# Designing a minibinder against a metal-binding protein

The target is a metal-binding protein from Eubacteriales, or possibly one domain of it. Its site combines helices and loops, with hydrophobic side chains lying among charged ones.

Target sequence: MKINIHELNKKSEVTFKGEQRVSLKGINPVHDVLDCMAFVEGVATKSGNRYLVKGHVITTVLLLCDRCLEEYKHALQADLYKEYSSEEFLDDEDEDIVQVTGSEIDLEDAITEAIYLNVPMKGLHDDNCKGICKTCGQNLNKQSCNCEKNDIDPRLESLKNIFHPQSEE

Starting binder, 82 residues in four helices: NNSNMYFLLEIRDELWKLEQRLKKGEISAREVLRRYRLLRRVLREDPEGRAIFNSLSPKEREELAFLIKIAIKRVKQWAKKQ

Structure prediction before any mutation:
Amino acid sequence: MKINIHELNKKSEVTFKGEQRVSLKGINPVHDVLDCMAFVEGVATKSGNRYLVKGHVITTVLLLCDRCLEEYKHALQADLYKEYSSEEFLDDEDEDIVQVTGSEIDLEDAITEAIYLNVPMKGLHDDNCKGICKTCGQNLNKQSCNCEKNDIDPRLESLKNIFHPQSEE
Amino acid sequence: NNSNMYFLLEIRDELWKLEQRLKKGEISAREVLRRYRLLRRVLREDPEGRAIFNSLSPKEREELAFLIKIAIKRVKQWAKKQ
């Protein structure tokens, strides 16, 4: 889904509406890639050297439960919000402004990001899911096991003070 | 290997816990962002953090970097709505 910059420069406002195919790559080894169709609508506006895209995204994604690995459908809606600039902009690595390098603004990456920001960070098919034993692989929703809890990963222990600084005791 | 997979799941869980504390009003968005940005900096610049990051495969490094980026953006978006 693309917005013509010449038209946006001339009119200061361009509406858009349509479908966008997106490919969602998992950050969890359980499910790597999910293709879905997103319904997208919104408006792009110009202010100086900046372009602001605002809209709405509706889709259904097929997720795997983070604990028990069972598949479930998740309907989501996401606000689309992205700023673009005709000038090179380097502020810091997590800055949300995108440099425009051509005659069009391609919304594909912004739409994909809006979906990612609304996929639950901890996807559970059921809030009470007990998950899988990390030692033996038993689905704990079906049967308990006697495995002892394992030690904390030394790498996580080294990062502990970032998540739990001593000032919070 | 499975140990890296479990490590990444534990990192996701720690990021999620901070987000939950934020939504409950137990911690400020500024403090959560400070910790997320500190994690990113440590993995990139600190000798011990770099060793941890380099213990991961290239794909796992991309996953971790993306996870932190999304976590930061989620907190920033939530804060704008407040």
């Amino acid at each position: 889904m693309k917005i013509n910059i010449h038209e946006l420069n001339k009119k200061s406002e361009v509406t858009f509406k349509g479908e966008q195919r997106v490919s969602l790559k998992g950050i969890n080894p359980v499910h790597d890639v999910l293709d879905c169709m997103a319904f997208v609508e919104g408006v792009a506006t110009k202010s100086g050297n900046r372009y602001l895209v605002k809209g709405h995204v509706i889709t259904t994604v097929l997720l795997l439960c983070d604990r028990c690995l069972e598949e479930y459908k998740h309907a989501l809606q996401a606000d689309l919000y992205k700023e673009y600039s005709s000038e090179e902009f380097l502020d810091d690595e997590d800055e949300d402004i995108v440099q425009v390098t051509g005659s069009e603004i391609d919304l594909e990456d912004a739409i994909t990001e809006a979906i990612y920001l609304n996929v639950p960070m901890k996807g559970l098919h059921d809030d009470n899911c007990k998950g899988i034993c990390k030692t033996c692989g038993q689905n704990l929703n079906k049967q308990s096991c006697n495995c002892e809890k394992n030690d904390i990963d030394p790498r996580l222990e080294s990062l502990k003070n970032i998540f739990h600084p001593q000032s919070e005791e | 290997n499975n140990s890296n997979m479990y490590f990444l799941l534990e990192i996701r869980d720690e990021l999620w816990k901070l987000e939950q504390r934020l939504k409950k009003g137990e911690i400020s968005a500024r403090e959560v962002l400070r910790r997320y940005r500190l994690l990113r900096r440590v993995l990139r610049e600190d000798p011990e953090g770099r060793a941890i990051f380099n213990s991961l495969s290239p794909k796992e490094r991309e996953e971790l970097a993306f996870l932190i980026k999304i976590a930061i953006k989620r907190v920033k978006q939530w804060a704008k709505k407040q």

All structures and binding outcomes here come from computational prediction, and none has been measured. Each variant mutates the binder and is compared with the reference, the best design so far.

## R44L

In which direction, if any, does R44L move binding?

Result: No clear change is predicted, and the starting design remains the reference. Arg44, in binder helix 2, forms a salt bridge with target Glu93, whereas leucine finds no lasting partner. That bridge seems dispensable.

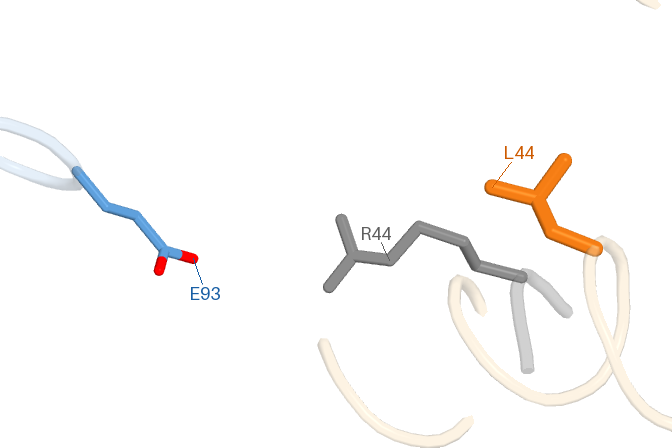
R44L near target Glu93, with the old side chain gray, the new one orange and target residues blue. Throughout, dashed lines are the polar contacts of just the one model drawn; the discussion ignores those that don't recur across predictions.

## L43T and I52G

If we swap in L43T and I52G, does the binder hold on any differently?

Result: Yes, its predicted hold is far weaker, so both are dropped. In binder helix 3, Ile52 rests against target Arg155 and Leu159, while glycine only grazes Arg155. In helix 2, Thr43 loses leucine's faint contact with target Leu159. Lost hydrophobic bulk may be responsible, and glycine can also destabilize a helix.

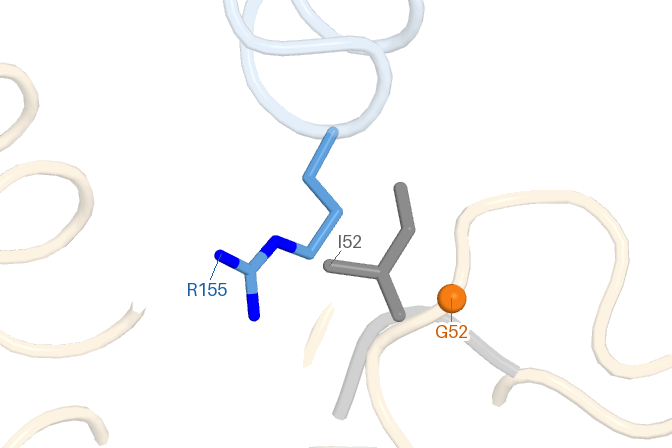
I52G near target Arg155, with the old binder laid onto the new pose.

## R12E

Would R12E cost the binder its grip?

Result: Yes, the modelled grip loosens, and the reference stands. Arg12, in binder helix 1, forms a salt bridge with target Asp66. Glutamate loses it and merely brushes target Met121. The likely problem is a negative charge where the target already offers one.

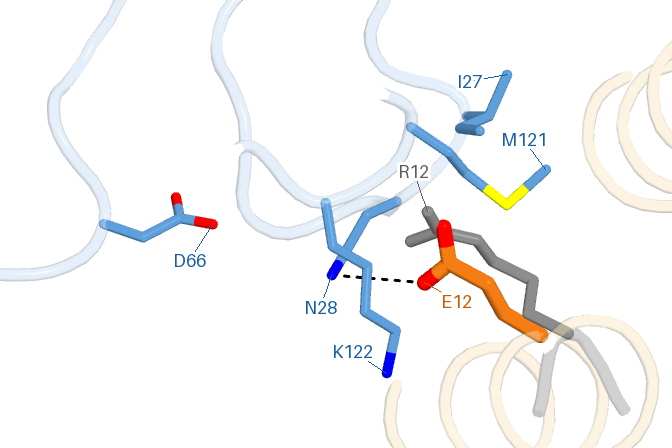
R12E among target Ile27, Asn28, Asp66, Met121 and Lys122.

## Y6F, E10D and K17Q

Which way does binding go with Y6F, E10D and K17Q, all in helix 1?

Result: Upward. Predicted binding improves, and this variant becomes the reference. Binder Phe6 keeps tyrosine's contact with target Lys134 and adds Ile132, a natural partner for a nonpolar ring. Binder Asp10, like the longer glutamate, pairs with target Lys134 and lies against Leu156. Position 17 makes no sustained contact either way. The added packing may help, but no mutation is tested alone.

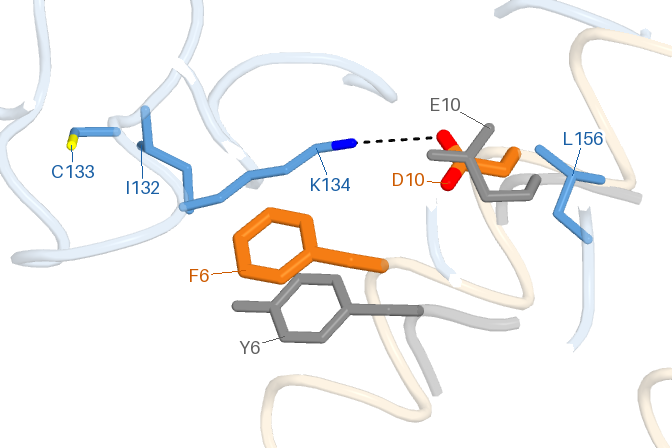
Y6F and E10D beside target Ile132, Cys133, Lys134 and Leu156.

## D10R, L38V and L39F

Does the hold change if we bring in D10R, L38V and L39F?

Result: Yes, the binder is predicted to hold far less well, and the reference stays. Binder Arg10 replaces the salt bridge to target Lys134 with two neighboring positive charges. In binder helix 2, Val38 still meets target Ile162, and Phe39 keeps leucine's partners, target Leu159, Ile162 and Phe163. Repulsion is the most visible suspect, though the reshaped hydrophobic side chains may contribute.

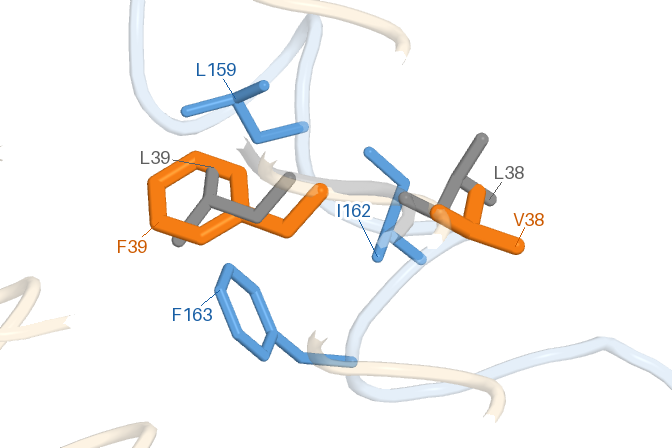
L39F and L38V against target Leu159, Ile162 and Phe163.

## L18W and K76R

Would the binder lose grip with L18W and K76R?

Result: Yes, its computed grip loosens greatly, and neither is kept. In binder helix 1, Leu18 hardly reaches target Phe163, while tryptophan presses against Phe163 and Pro165 and hydrogen-bonds to the Phe163 backbone. In helix 4, Arg76 turns faint contacts with target Glu95 and Asp96 into salt bridges.

Why might such gains not pay? Binder Arg35 loses its contact with target Ile162 and its hydrogen bond to the Phe163 backbone, so the large indole may be displacing a useful neighbor.

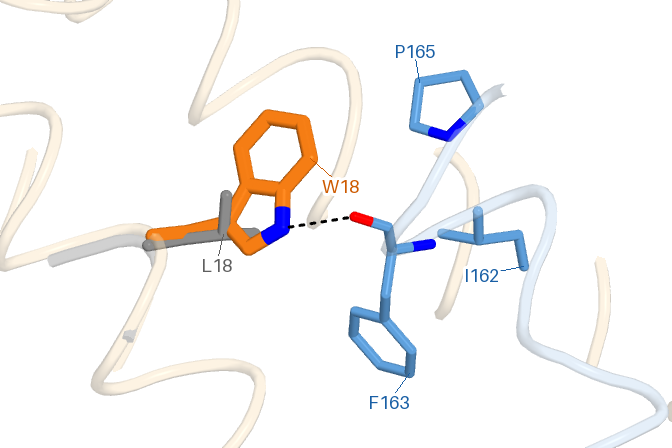
L18W beside target Ile162, Phe163 and Pro165.

## L38E

Does L38E move binding up, down or neither?

Result: Neither. Predicted binding is about the same, and we keep Leu38. Glutamate lies against target Ile162 as leucine does, perhaps through its methylene groups. This binder position apparently tolerates a charge.

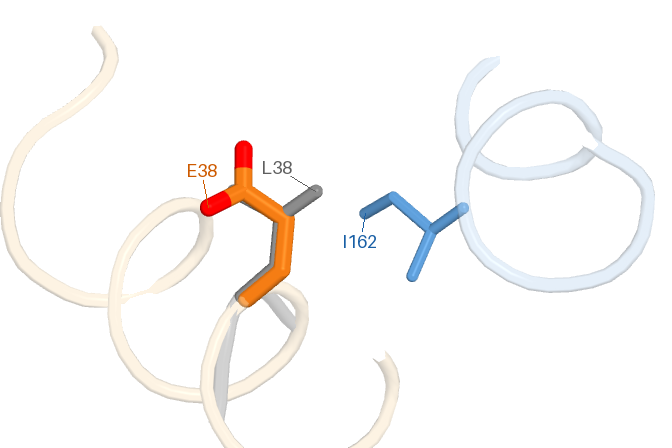
L38E next to target Ile162.

## N4Q and D10Y

With N4Q and D10Y swapped in, is the hold any different?

Result: Yes, the modelled hold is much weaker, and both are discarded. Binder Gln4 loses asparagine's hydrogen bond to target Arg155. Binder Tyr10 still touches target Leu156 but gives up the salt bridge to Lys134. Both variants lacking an acid at position 10 fare badly, which suggests the bridge matters, though each carries other mutations.

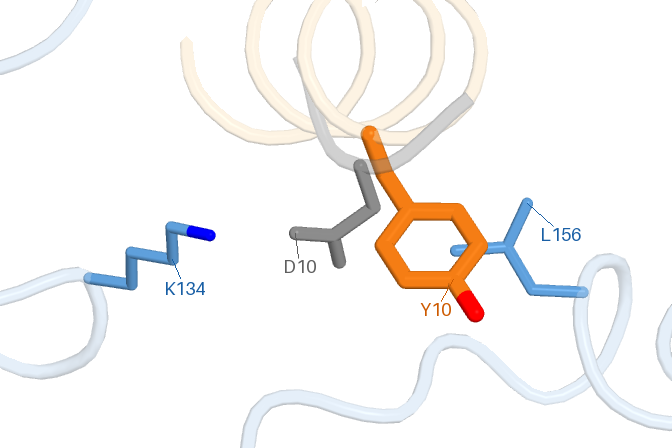
D10Y near target Lys134 and Leu156.

## I52W and F66Y

Would I52W and F66Y loosen the grip?

Result: Yes, sharply in the prediction, so the reference is unchanged. Binder Trp52 keeps target Arg155, reaches Pro154 and hydrogen-bonds to Ser158, but leaves Leu159. In binder helix 4, Tyr66 loses phenylalanine's contact with target Tyr116. Either loss could matter, but glycine and tryptophan at 52 both forfeit Leu159, hinting that isoleucine's size suits this spot.

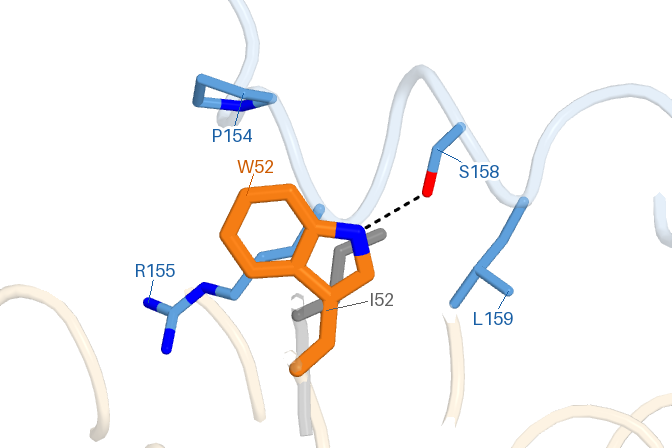
I52W among target Pro154, Arg155, Ser158 and Leu159.

## N4D

What direction does binding take with N4D?

Result: There is no real predicted shift, and Asn4 stays. Its hydrogen bond to target Arg155 becomes a salt bridge, while binder Arg12 loses its bridge to target Asp66. The gain and the loss may cancel.

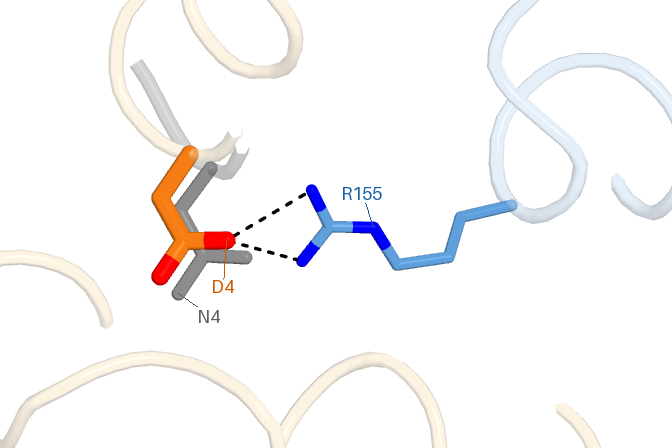
N4D beside target Arg155.

## R12K

If we swap in R12K, does the binder hold on differently?

Result: Yes, it is predicted to hold on better, making this the new reference. Lysine preserves arginine's salt bridge to target Asp66 and its contact with Met121, and also nestles against Asp66. Elsewhere, binder Glu63 gains contact with target Pro29. Alongside R12E, this suggests that position 12 needs a positive charge and that the slimmer lysine fits better.

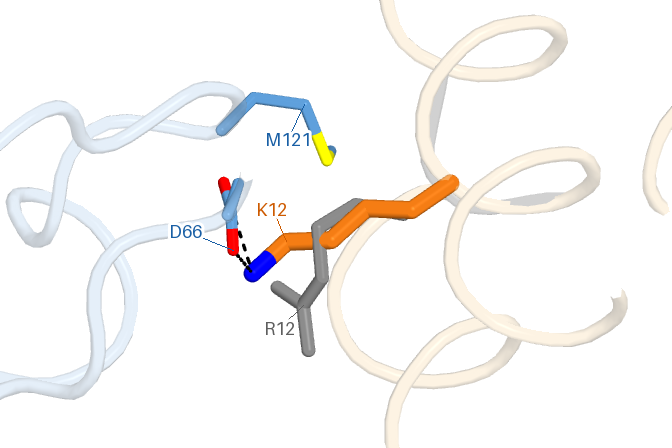
R12K with target Asp66 and Met121.

## L15Y, E19V and E63Q

Would the grip slip with L15Y, E19V and E63Q?

Result: Yes, the predicted grip is far looser, and all three are set aside. In binder helix 1, Tyr15 trades a slight contact with target Phe163 for packing against Met121, and Val19 meets that methionine more fully than glutamate does. In helix 4, Gln63 keeps glutamate's contact with target Pro29. These contacts do not explain the decline.

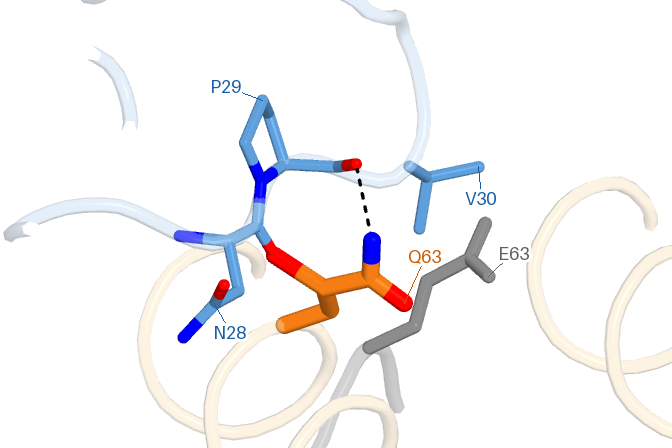
E63Q near target Asn28, Pro29 and Val30.

## E63F and F66M

Which way do E63F and F66M move binding?

Result: Upward. Computed binding improves, and this variant takes over as the reference. Binder Phe63 extends glutamate's contact with target Pro29 to Ile27, while Met66 retains phenylalanine's partners, target Gly26 and Tyr116. Nearby, binder Lys59 loses its salt bridge to target Asp32. An aromatic ring plausibly suits this nonpolar stretch of target loop, though the credit belongs to the pair.

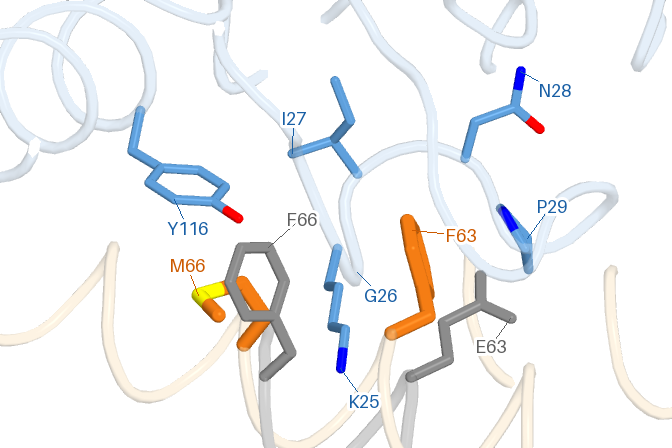
F66M and E63F beside target Lys25, Gly26, Ile27, Asn28, Pro29 and Tyr116.

## E14Q, R35H and R74K

Do E14Q, R35H and R74K alter the binder's hold?

Result: Not really. The predicted hold is much as before, and the reference stays. Binder Gln14 keeps target Phe163 but loses the hydrogen bond to His164. Binder His35 keeps target Pro165, loses the bridge to Glu168 and shifts its backbone hydrogen bond from Phe163 to Ile162. Binder Lys74 similarly shifts from the backbone of target Leu117 to that of Val119. These polar contacts seem adaptable, so the disturbance of Arg35 may not fully explain the L18W variant.

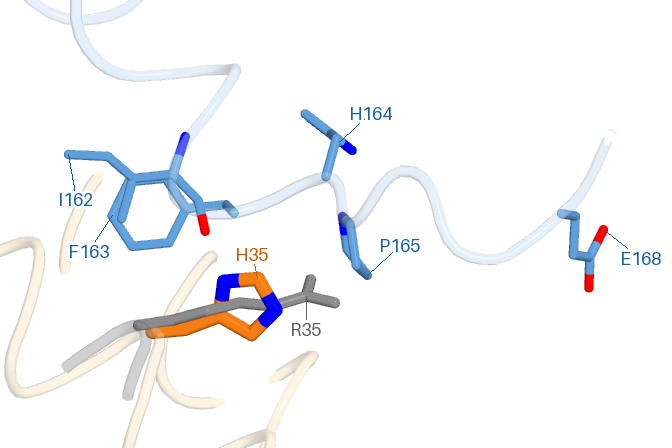
R35H near target Ile162, Phe163, His164, Pro165 and Glu168.

## N4Y and R21N

Would N4Y and R21N make the binder lose grip?

Result: Yes, its expected grip loosens, and neither is carried forward. Binder Tyr4 leans on target Arg155 without asparagine's hydrogen bond, and binder Asn21 loses arginine's bridge to target Glu168. Binder Ser55 and Arg35 also lose their links to Arg155 and Glu168, respectively. Since the previous variant tolerates losing both Glu168 bridges, Arg155 is the likelier trouble spot.

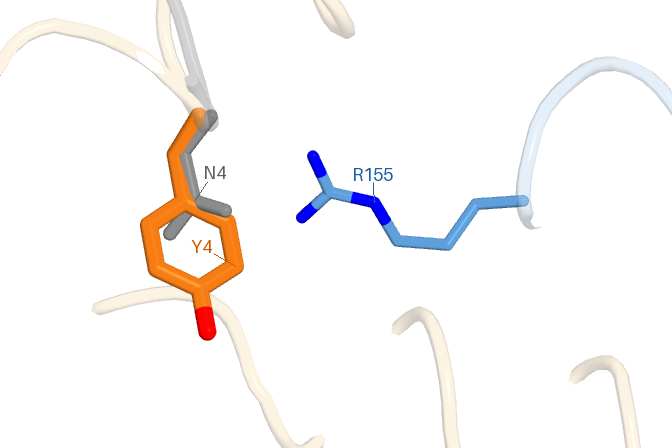
N4Y against target Arg155.

## The overall best design

The best design carries Y6F, E10D, R12K, K17Q, E63F and F66M. It is predicted to bind far better than the start, with a confidently modelled interface.

Final sequence: NNSNMFFLLDIKDELWQLEQRLKKGEISAREVLRRYRLLRRVLREDPEGRAIFNSLSPKEREFLAMLIKIAIKRVKQWAKKQ

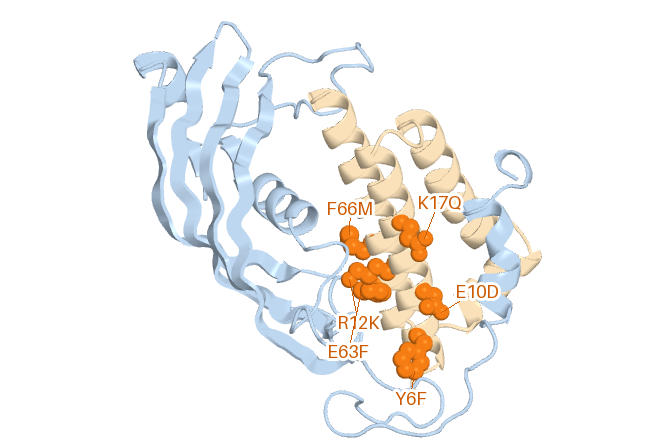
The final complex, with the target pale blue, the binder pale orange and side chains that differ from the start as orange spheres.

## What does this target want from a binder?

The predictions favor nonpolar side chains of the right size. Binder Phe7, Ile11, Leu39 and Ile52 cover the target patch around Leu156, Leu159, Ile162 and Phe163, although 7 and 11 go untested. Binder Phe6 meets target Ile132, Phe63 meets Ile27 and Pro29, and Met66 meets Tyr116.

They also favor matched charges: a positive side chain at binder position 12, preferably lysine, for target Asp66, and an acid at 10 for target Lys134. At position 4, a short polar side chain, asparagine or aspartate, suits target Arg155. Binder positions 38 and 44 appear more forgiving.

The clearest thing to avoid is an acid at 12. From variants with several mutations, the predictions also caution against removing the acid at 10, putting glycine or tryptophan at 52, and adding bulky rings at 4, 15 or 18, even where these make new contacts.